# Editing a minibinder against an SRPBCC family protein

A phenylalanine on a loop of the target meets side chains from both helices of the starting design, a 73-residue minibinder. The target is an SRPBCC family protein from an Acidobacteriota bacterium, and the surface around that ring is largely hydrophobic.

Target sequence: MKTYLLEREQLIRRSKEETFEFFGDAFNLEKITPPFLKFRITTPNPIAMKAGVLIDYQLSLFGIPFKWRTLIESWDEGDKFVDTQIKGPYSLWHHTHTFEDLAGGETLMKDIVRYRIPFGVFGRIAHWLFIEKTLDAIFDYRAEATSMLLNGEEKSTPMKVTGMAATAFSGD

Starting binder: NSSIKVTAFVLFLIYVLIKRREVRRKIRRSVRRAEGGSEEERRRTRREAKEEKLKLLLLEQMMFFKLMESLDQ

Every structure and binding outcome here is computed rather than measured. The ring is the target's Phe130. Edits always refer to the binder, and the residues they touch belong to the target. Each candidate is built on the current lead, initially the starting binder, and compared with it.

1. E60K+D72E changes Glu60, which rests against Phe130, and Asp72, which touches Phe119. With these edits, predicted affinity falls. Both new side chains keep those partners, but binder Arg20 loses its hydrogen bond to the backbone of target Leu129. Reversing the charge at position 60 may unsettle that arginine.

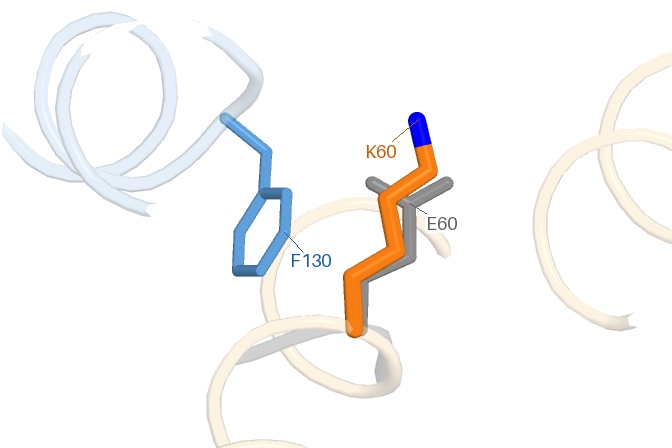
E60K beside target Phe130, with the old side chain gray, the new one orange and the target blue. These views use one predicted model apiece and draw its polar contacts as dashes; some don't hold up in repeat predictions, and the text doesn't count them.

2. V6T+R24K+L58I changes Val6, which grazes Phe122; Arg24, which has no lasting partner; and Leu58, nestled among Phe36, Leu37, Leu61 and Thr134. This mutant should bind more avidly, and it becomes the current lead. Ile58 keeps the same neighbours, while binder Phe65 gains target Tyr90. Isoleucine's branching may fit better, but the contacts offer no clear explanation.

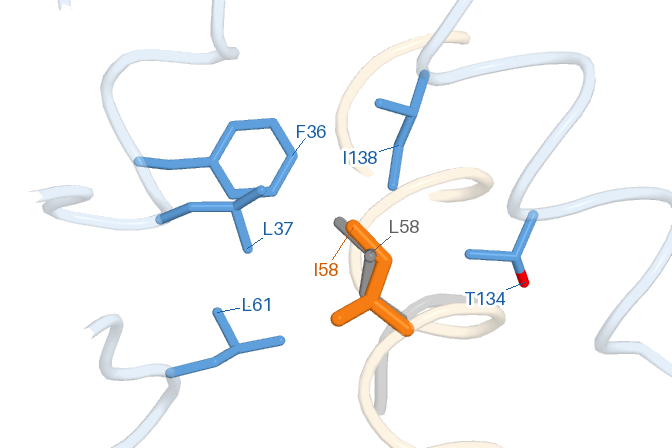
L58I among target Phe36, Leu37, Leu61 and Thr134.

3. L54D+Q61M replaces Leu54, which touches Phe36 and Ala137, and Gln61, which hydrogen-bonds to Tyr90 beside Phe130 and Ile131. Following these edits, predicted binding is enhanced, and both carry forward. The binder shifts: Asp54 hydrogen-bonds to the Gly163 backbone, and Met61 lies against Phe130, Ile131 and Thr134. Flexible, nonpolar methionine plausibly suits that greasy spot, though either edit could be responsible.

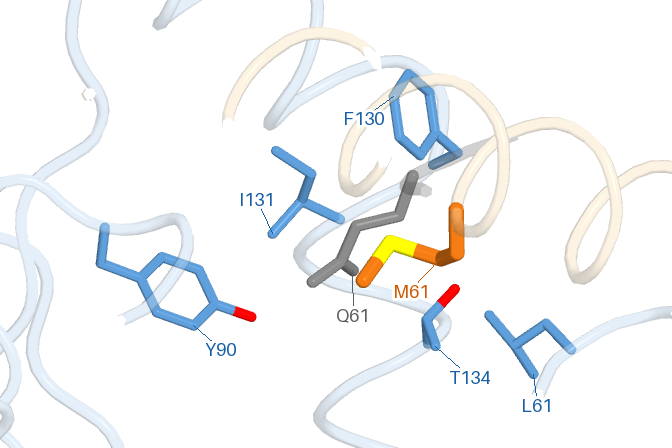
Q61M with target Tyr90, Phe130, Ile131 and Thr134.

4. K24R+F65Y alters Lys24, which has no steady contact, and Phe65, which sits among the target's Leu59, Leu61, Phe66, Trp68 and Pro89. In brief, the prediction is much worse. Tyr65 hydrogen-bonds to the Gly88 backbone but leaves both leucines and Trp68. Its hydroxyl's need for a polar partner may draw the ring out of its pocket.

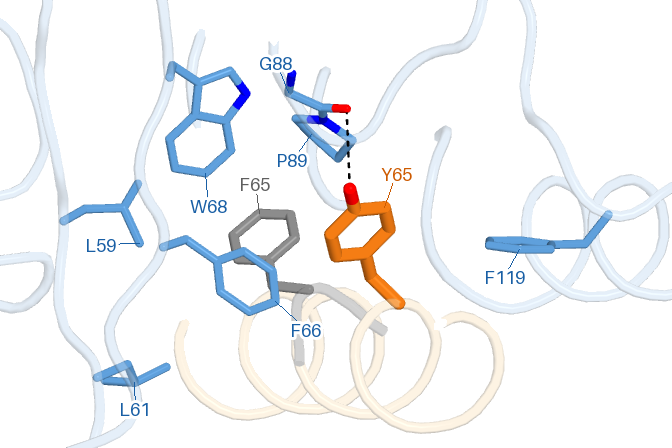
F65Y with target Leu59, Leu61, Phe66, Trp68 and Gly88.

5. I58N+F64K+L71N replaces Ile58 (against Phe36, Phe62 and Met164), Phe64 (against Pro89, Ile117, Phe130 and Ile131) and Leu71 (against Phe119). With these edits, modelled affinity falls sharply. No reliable bound arrangement emerges, probably because polar groups would have to shed water against a surface offering little in return.

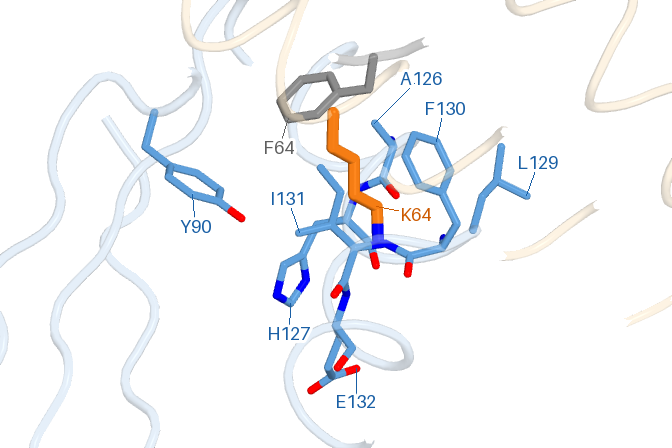
F64K laid onto the earlier design's pose, near target Tyr90, Phe130 and Ile131.

6. E60R+M62W changes Glu60, on Phe130, and Met62, which contacts Leu61, Phe62, Ile64 and Phe66. This mutant should bind far less avidly than the current lead. Trp62 reaches the target's Leu59 and Ser60 but loses Phe62, and binder Arg20 again loses its hydrogen bond. Tryptophan's bulk and the charge reversal could each contribute.

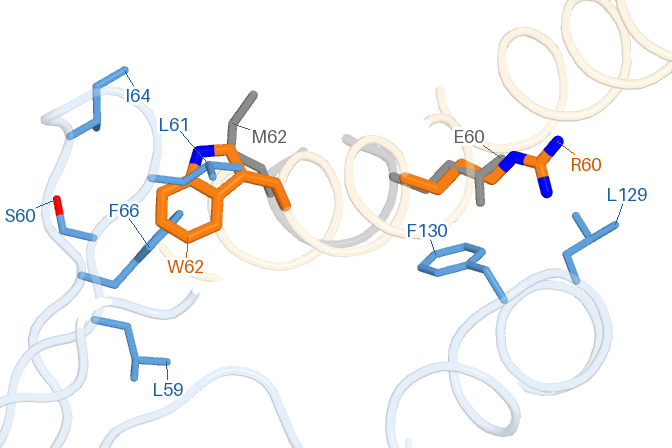
E60R+M62W with target Leu59, Leu61, Ile64, Phe66 and Phe130.

7. F9M+L57I changes Phe9, spread across Phe119, Phe122, Gly123 and Ala126, and Leu57, which touches Phe130 and Lys133. Following these edits, computed binding is greatly reduced. In a shifted pose, Met9 keeps only Phe119 and Phe122, and Ile57 only Lys133. A flat ring may cover the small glycine and alanine better than a flexible chain does.

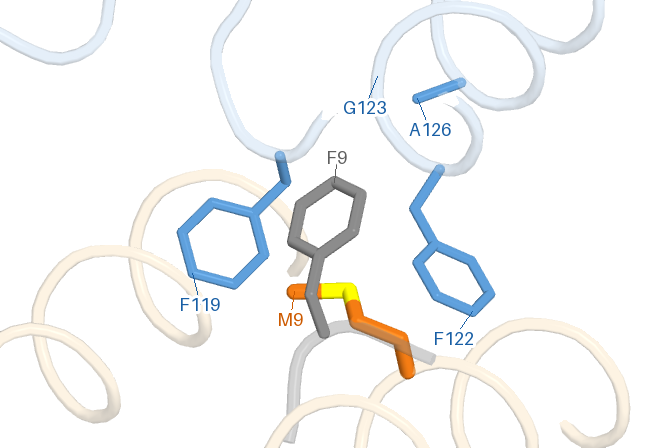
F9M against target Phe119, Phe122, Gly123 and Ala126.

8. F9Q+V10Y+K55V edits that same Phe9, along with Val10, on Phe122, and Lys55, which brushes Phe62. I'd sum up the prediction as far worse. The binder moves, Tyr10 stays on Phe122 and Val55 finds Phe36, but Gln9 retains only Phe122. A polar amide is probably a poor substitute for the ring.

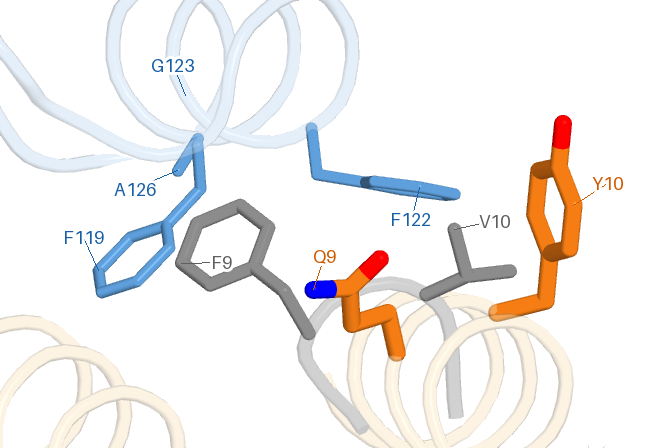
F9Q+V10Y with target Phe119, Phe122, Gly123 and Ala126.

9. L17A+D54M+I58A changes Leu17, on Leu129; Asp54, bonded to Gly163; and Ile58, on Phe36, Phe62 and Met164. With these edits, predicted affinity stays about where it was, and the current lead stands. The pose shifts, Ala17 loses contact and Ala58 keeps only Phe36. Met54 settles against Pro34, Phe36 and Ala137, perhaps making up for the trimmed side chains.

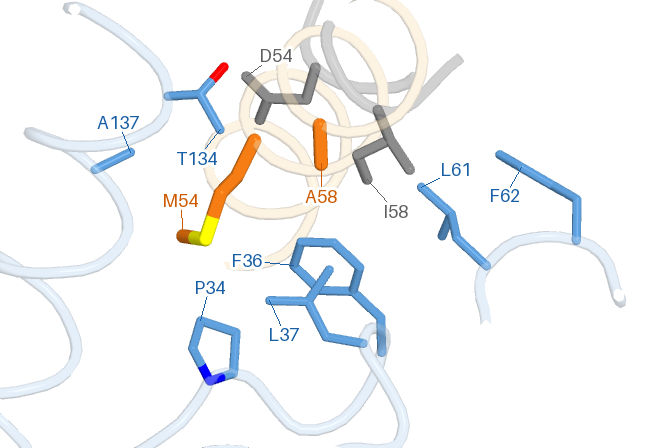
D54M+I58A near target Pro34, Phe36, Phe62 and Ala137.

10. F12L+F65M replaces Phe12, which leans on Phe130, and Phe65, in the pocket beside Trp68. This mutant should bind much less avidly. Leu12 makes no lasting contact, and Met65 loses the target's Leu59 and Leu61 as the binder moves. The smaller side chains seem unable to fill the space the rings occupied.

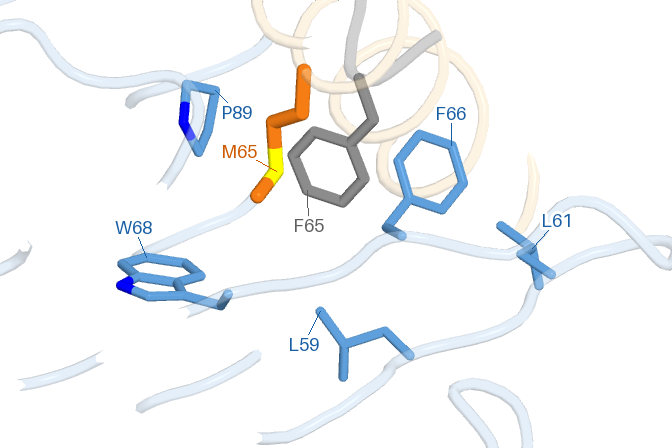
F65M with target Leu59, Leu61, Phe66, Trp68 and Pro89.

11. F9Y+E51F+E60L changes Phe9, on the patch around Gly123; Glu51, now without a steady partner; and Glu60, on Phe130. Following these edits, expected binding is sharply reduced. Phe51 finds no partner, Leu60 stays on Phe130, and Tyr9 holds only Phe122 in an altered pose. The patch may have no room for a hydroxyl, though losing Glu60 could also matter.

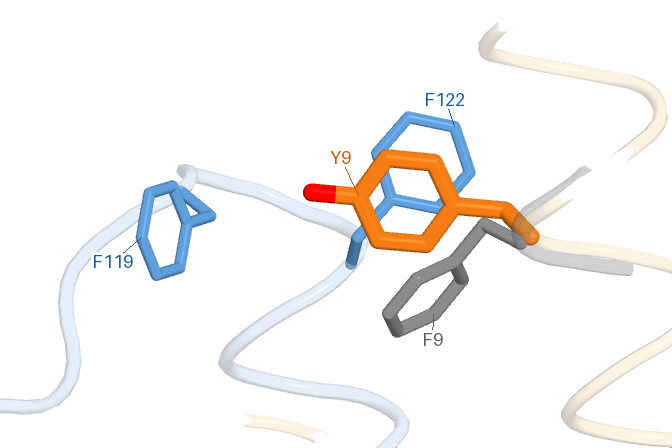
F9Y near target Phe119 and Phe122, with the old binder laid onto the new pose.

12. V10I+M61H changes Val10, on Phe122, and Met61, against Phe130, Ile131 and Thr134. In a word, the prediction is worse. The pose shifts and Ile10 loses contact, while His61 hydrogen-bonds to Tyr90 but leaves Phe130. That bond apparently fails to repay the lost packing.

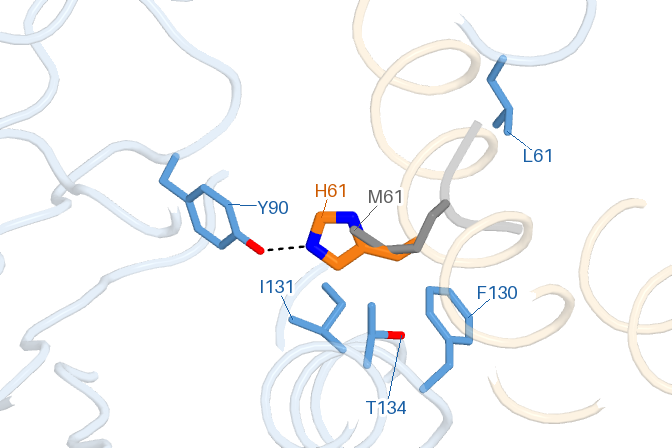
M61H with target Tyr90, Phe130, Ile131 and Thr134.

13. D54L+I58L restores the original leucines in place of Asp54, bonded to Gly163, and Ile58, on Phe36, Phe62 and Met164. With this pair, modelled affinity falls. Both leucines touch Phe36, but the Gly163 bond disappears and binder Lys5 and Phe9 leave target Phe119. Since the similarly nonpolar Met54 is tolerated alongside Ala58, the combination may matter more than the bond.

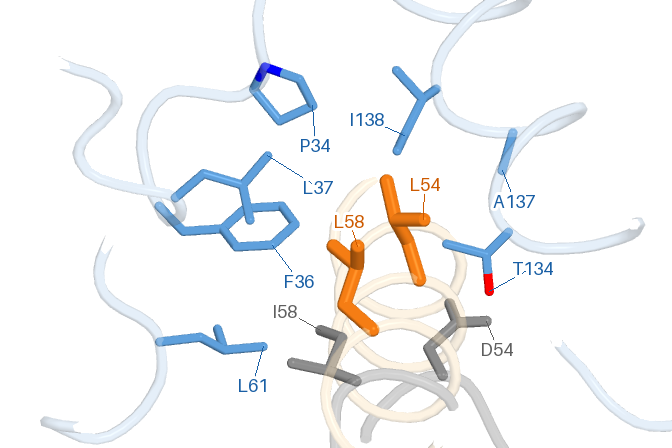
D54L+I58L among target Pro34, Phe36, Leu37, Thr134 and Ala137.

14. E60L+Q73H changes Glu60, on Phe130, and the terminal Gln73, on Phe119. This mutant should bind far less avidly than the current lead. Leu60 keeps Phe130, His73 comes away, and binder Phe9 slips off much of its patch. Glutamate may help hold the helices in position, though its target contact doesn't show how.

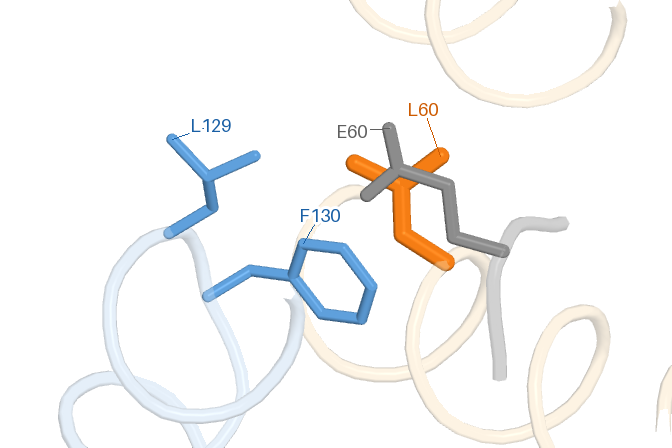
E60L beside target Leu129 and Phe130.

15. L13P+L59A+M61R replaces the binder's Leu13 (on Phe122, Ile125 and Ala126), Leu59 (on Phe62) and Met61 (on Phe130, Ile131 and Thr134). Following these edits, predicted binding is severely reduced, and the binder cannot be placed with confidence. Proline tends to break helices and arginine is costly to bury, so either could be to blame, as could the shortened side chain at 59.

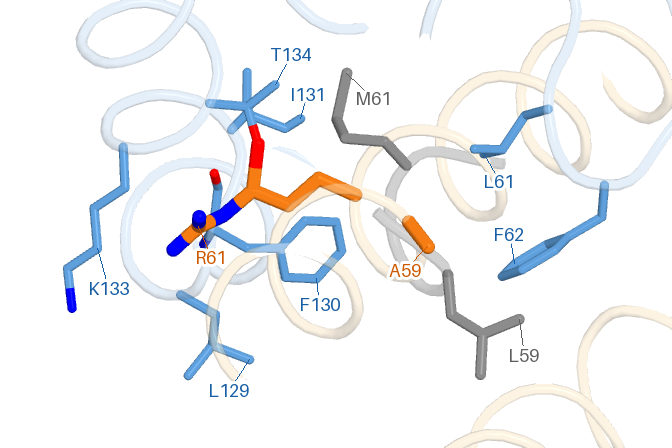
L59A+M61R with target Phe62, Phe130, Ile131 and Thr134.

16. R20Y+F64Y+K66E changes Arg20, bonded to the Leu129 backbone; Phe64, among Pro89, Ile117, Phe130 and Ile131; and Lys66, on the target's Phe66. My short verdict on the prediction is much worse. Tyr20 loses contact and Glu66 only skims Phe66, while Tyr64 hydrogen-bonds to the backbones of Pro118 and Gly123. The relocated ring may displace binder Phe9, which loses Phe119 and Gly123.

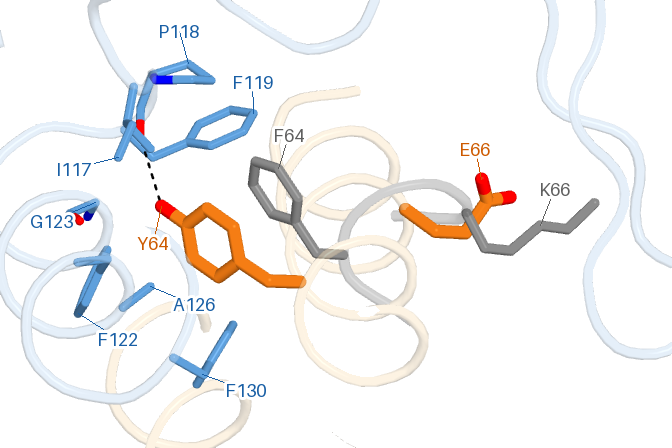
F64Y+K66E with target Pro118, Phe119, Gly123 and Phe130.

17. V16L+E51G+L57I changes Val16, which grazes Leu129; Glu51, with no steady contact; and Leu57, on Phe130 and Lys133. With these edits, computed affinity falls. Leu16 reaches Phe130, but Ile57 trades its partners for Thr134, and binder Arg20 sits close to target Lys133. Charge repulsion, poorer packing or a helix loosened by glycine could explain it.

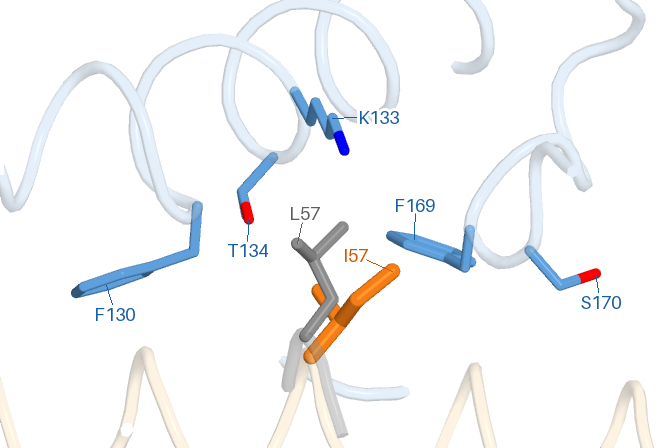
L57I near target Phe130, Lys133 and Thr134.

The best design overall is candidate 3, carrying V6T+R24K+L54D+L58I+Q61M. It is predicted to bind far better than the starting binder, with a confidently modelled interface.

Final binder: NSSIKTTAFVLFLIYVLIKRREVKRKIRRSVRRAEGGSEEERRRTRREAKEEKDKLLILEMMMFFKLMESLDQ

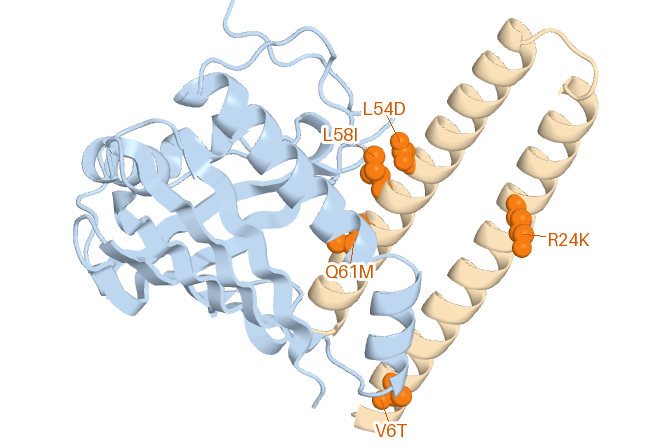
The final complex, with the target pale blue, the binder pale orange and side chains that differ from the start as orange spheres.

Because the edits come in groups, lessons about single positions are inferences. The predictions favor a broad hydrophobic face built on binder phenylalanines: Phe9 over target Gly123 and Ala126, Phe12 and Phe64 against Phe130, and Phe65 in the pocket beside Trp68. Binder Leu13, Leu57, Met61 and Met62 fill in around them. Positions 54 and 58 allow some variety, with aspartate and isoleucine preferred to a pair of leucines. Among charged binder residues, the predictions favor keeping Arg20, bonded to the target's Leu129 backbone, and Glu60, beside Phe130.

They disfavor charged side chains in the hydrophobic core, proline in the first helix, and swapping those phenylalanines for smaller residues or for tyrosine, even when the swap brings a new hydrogen bond.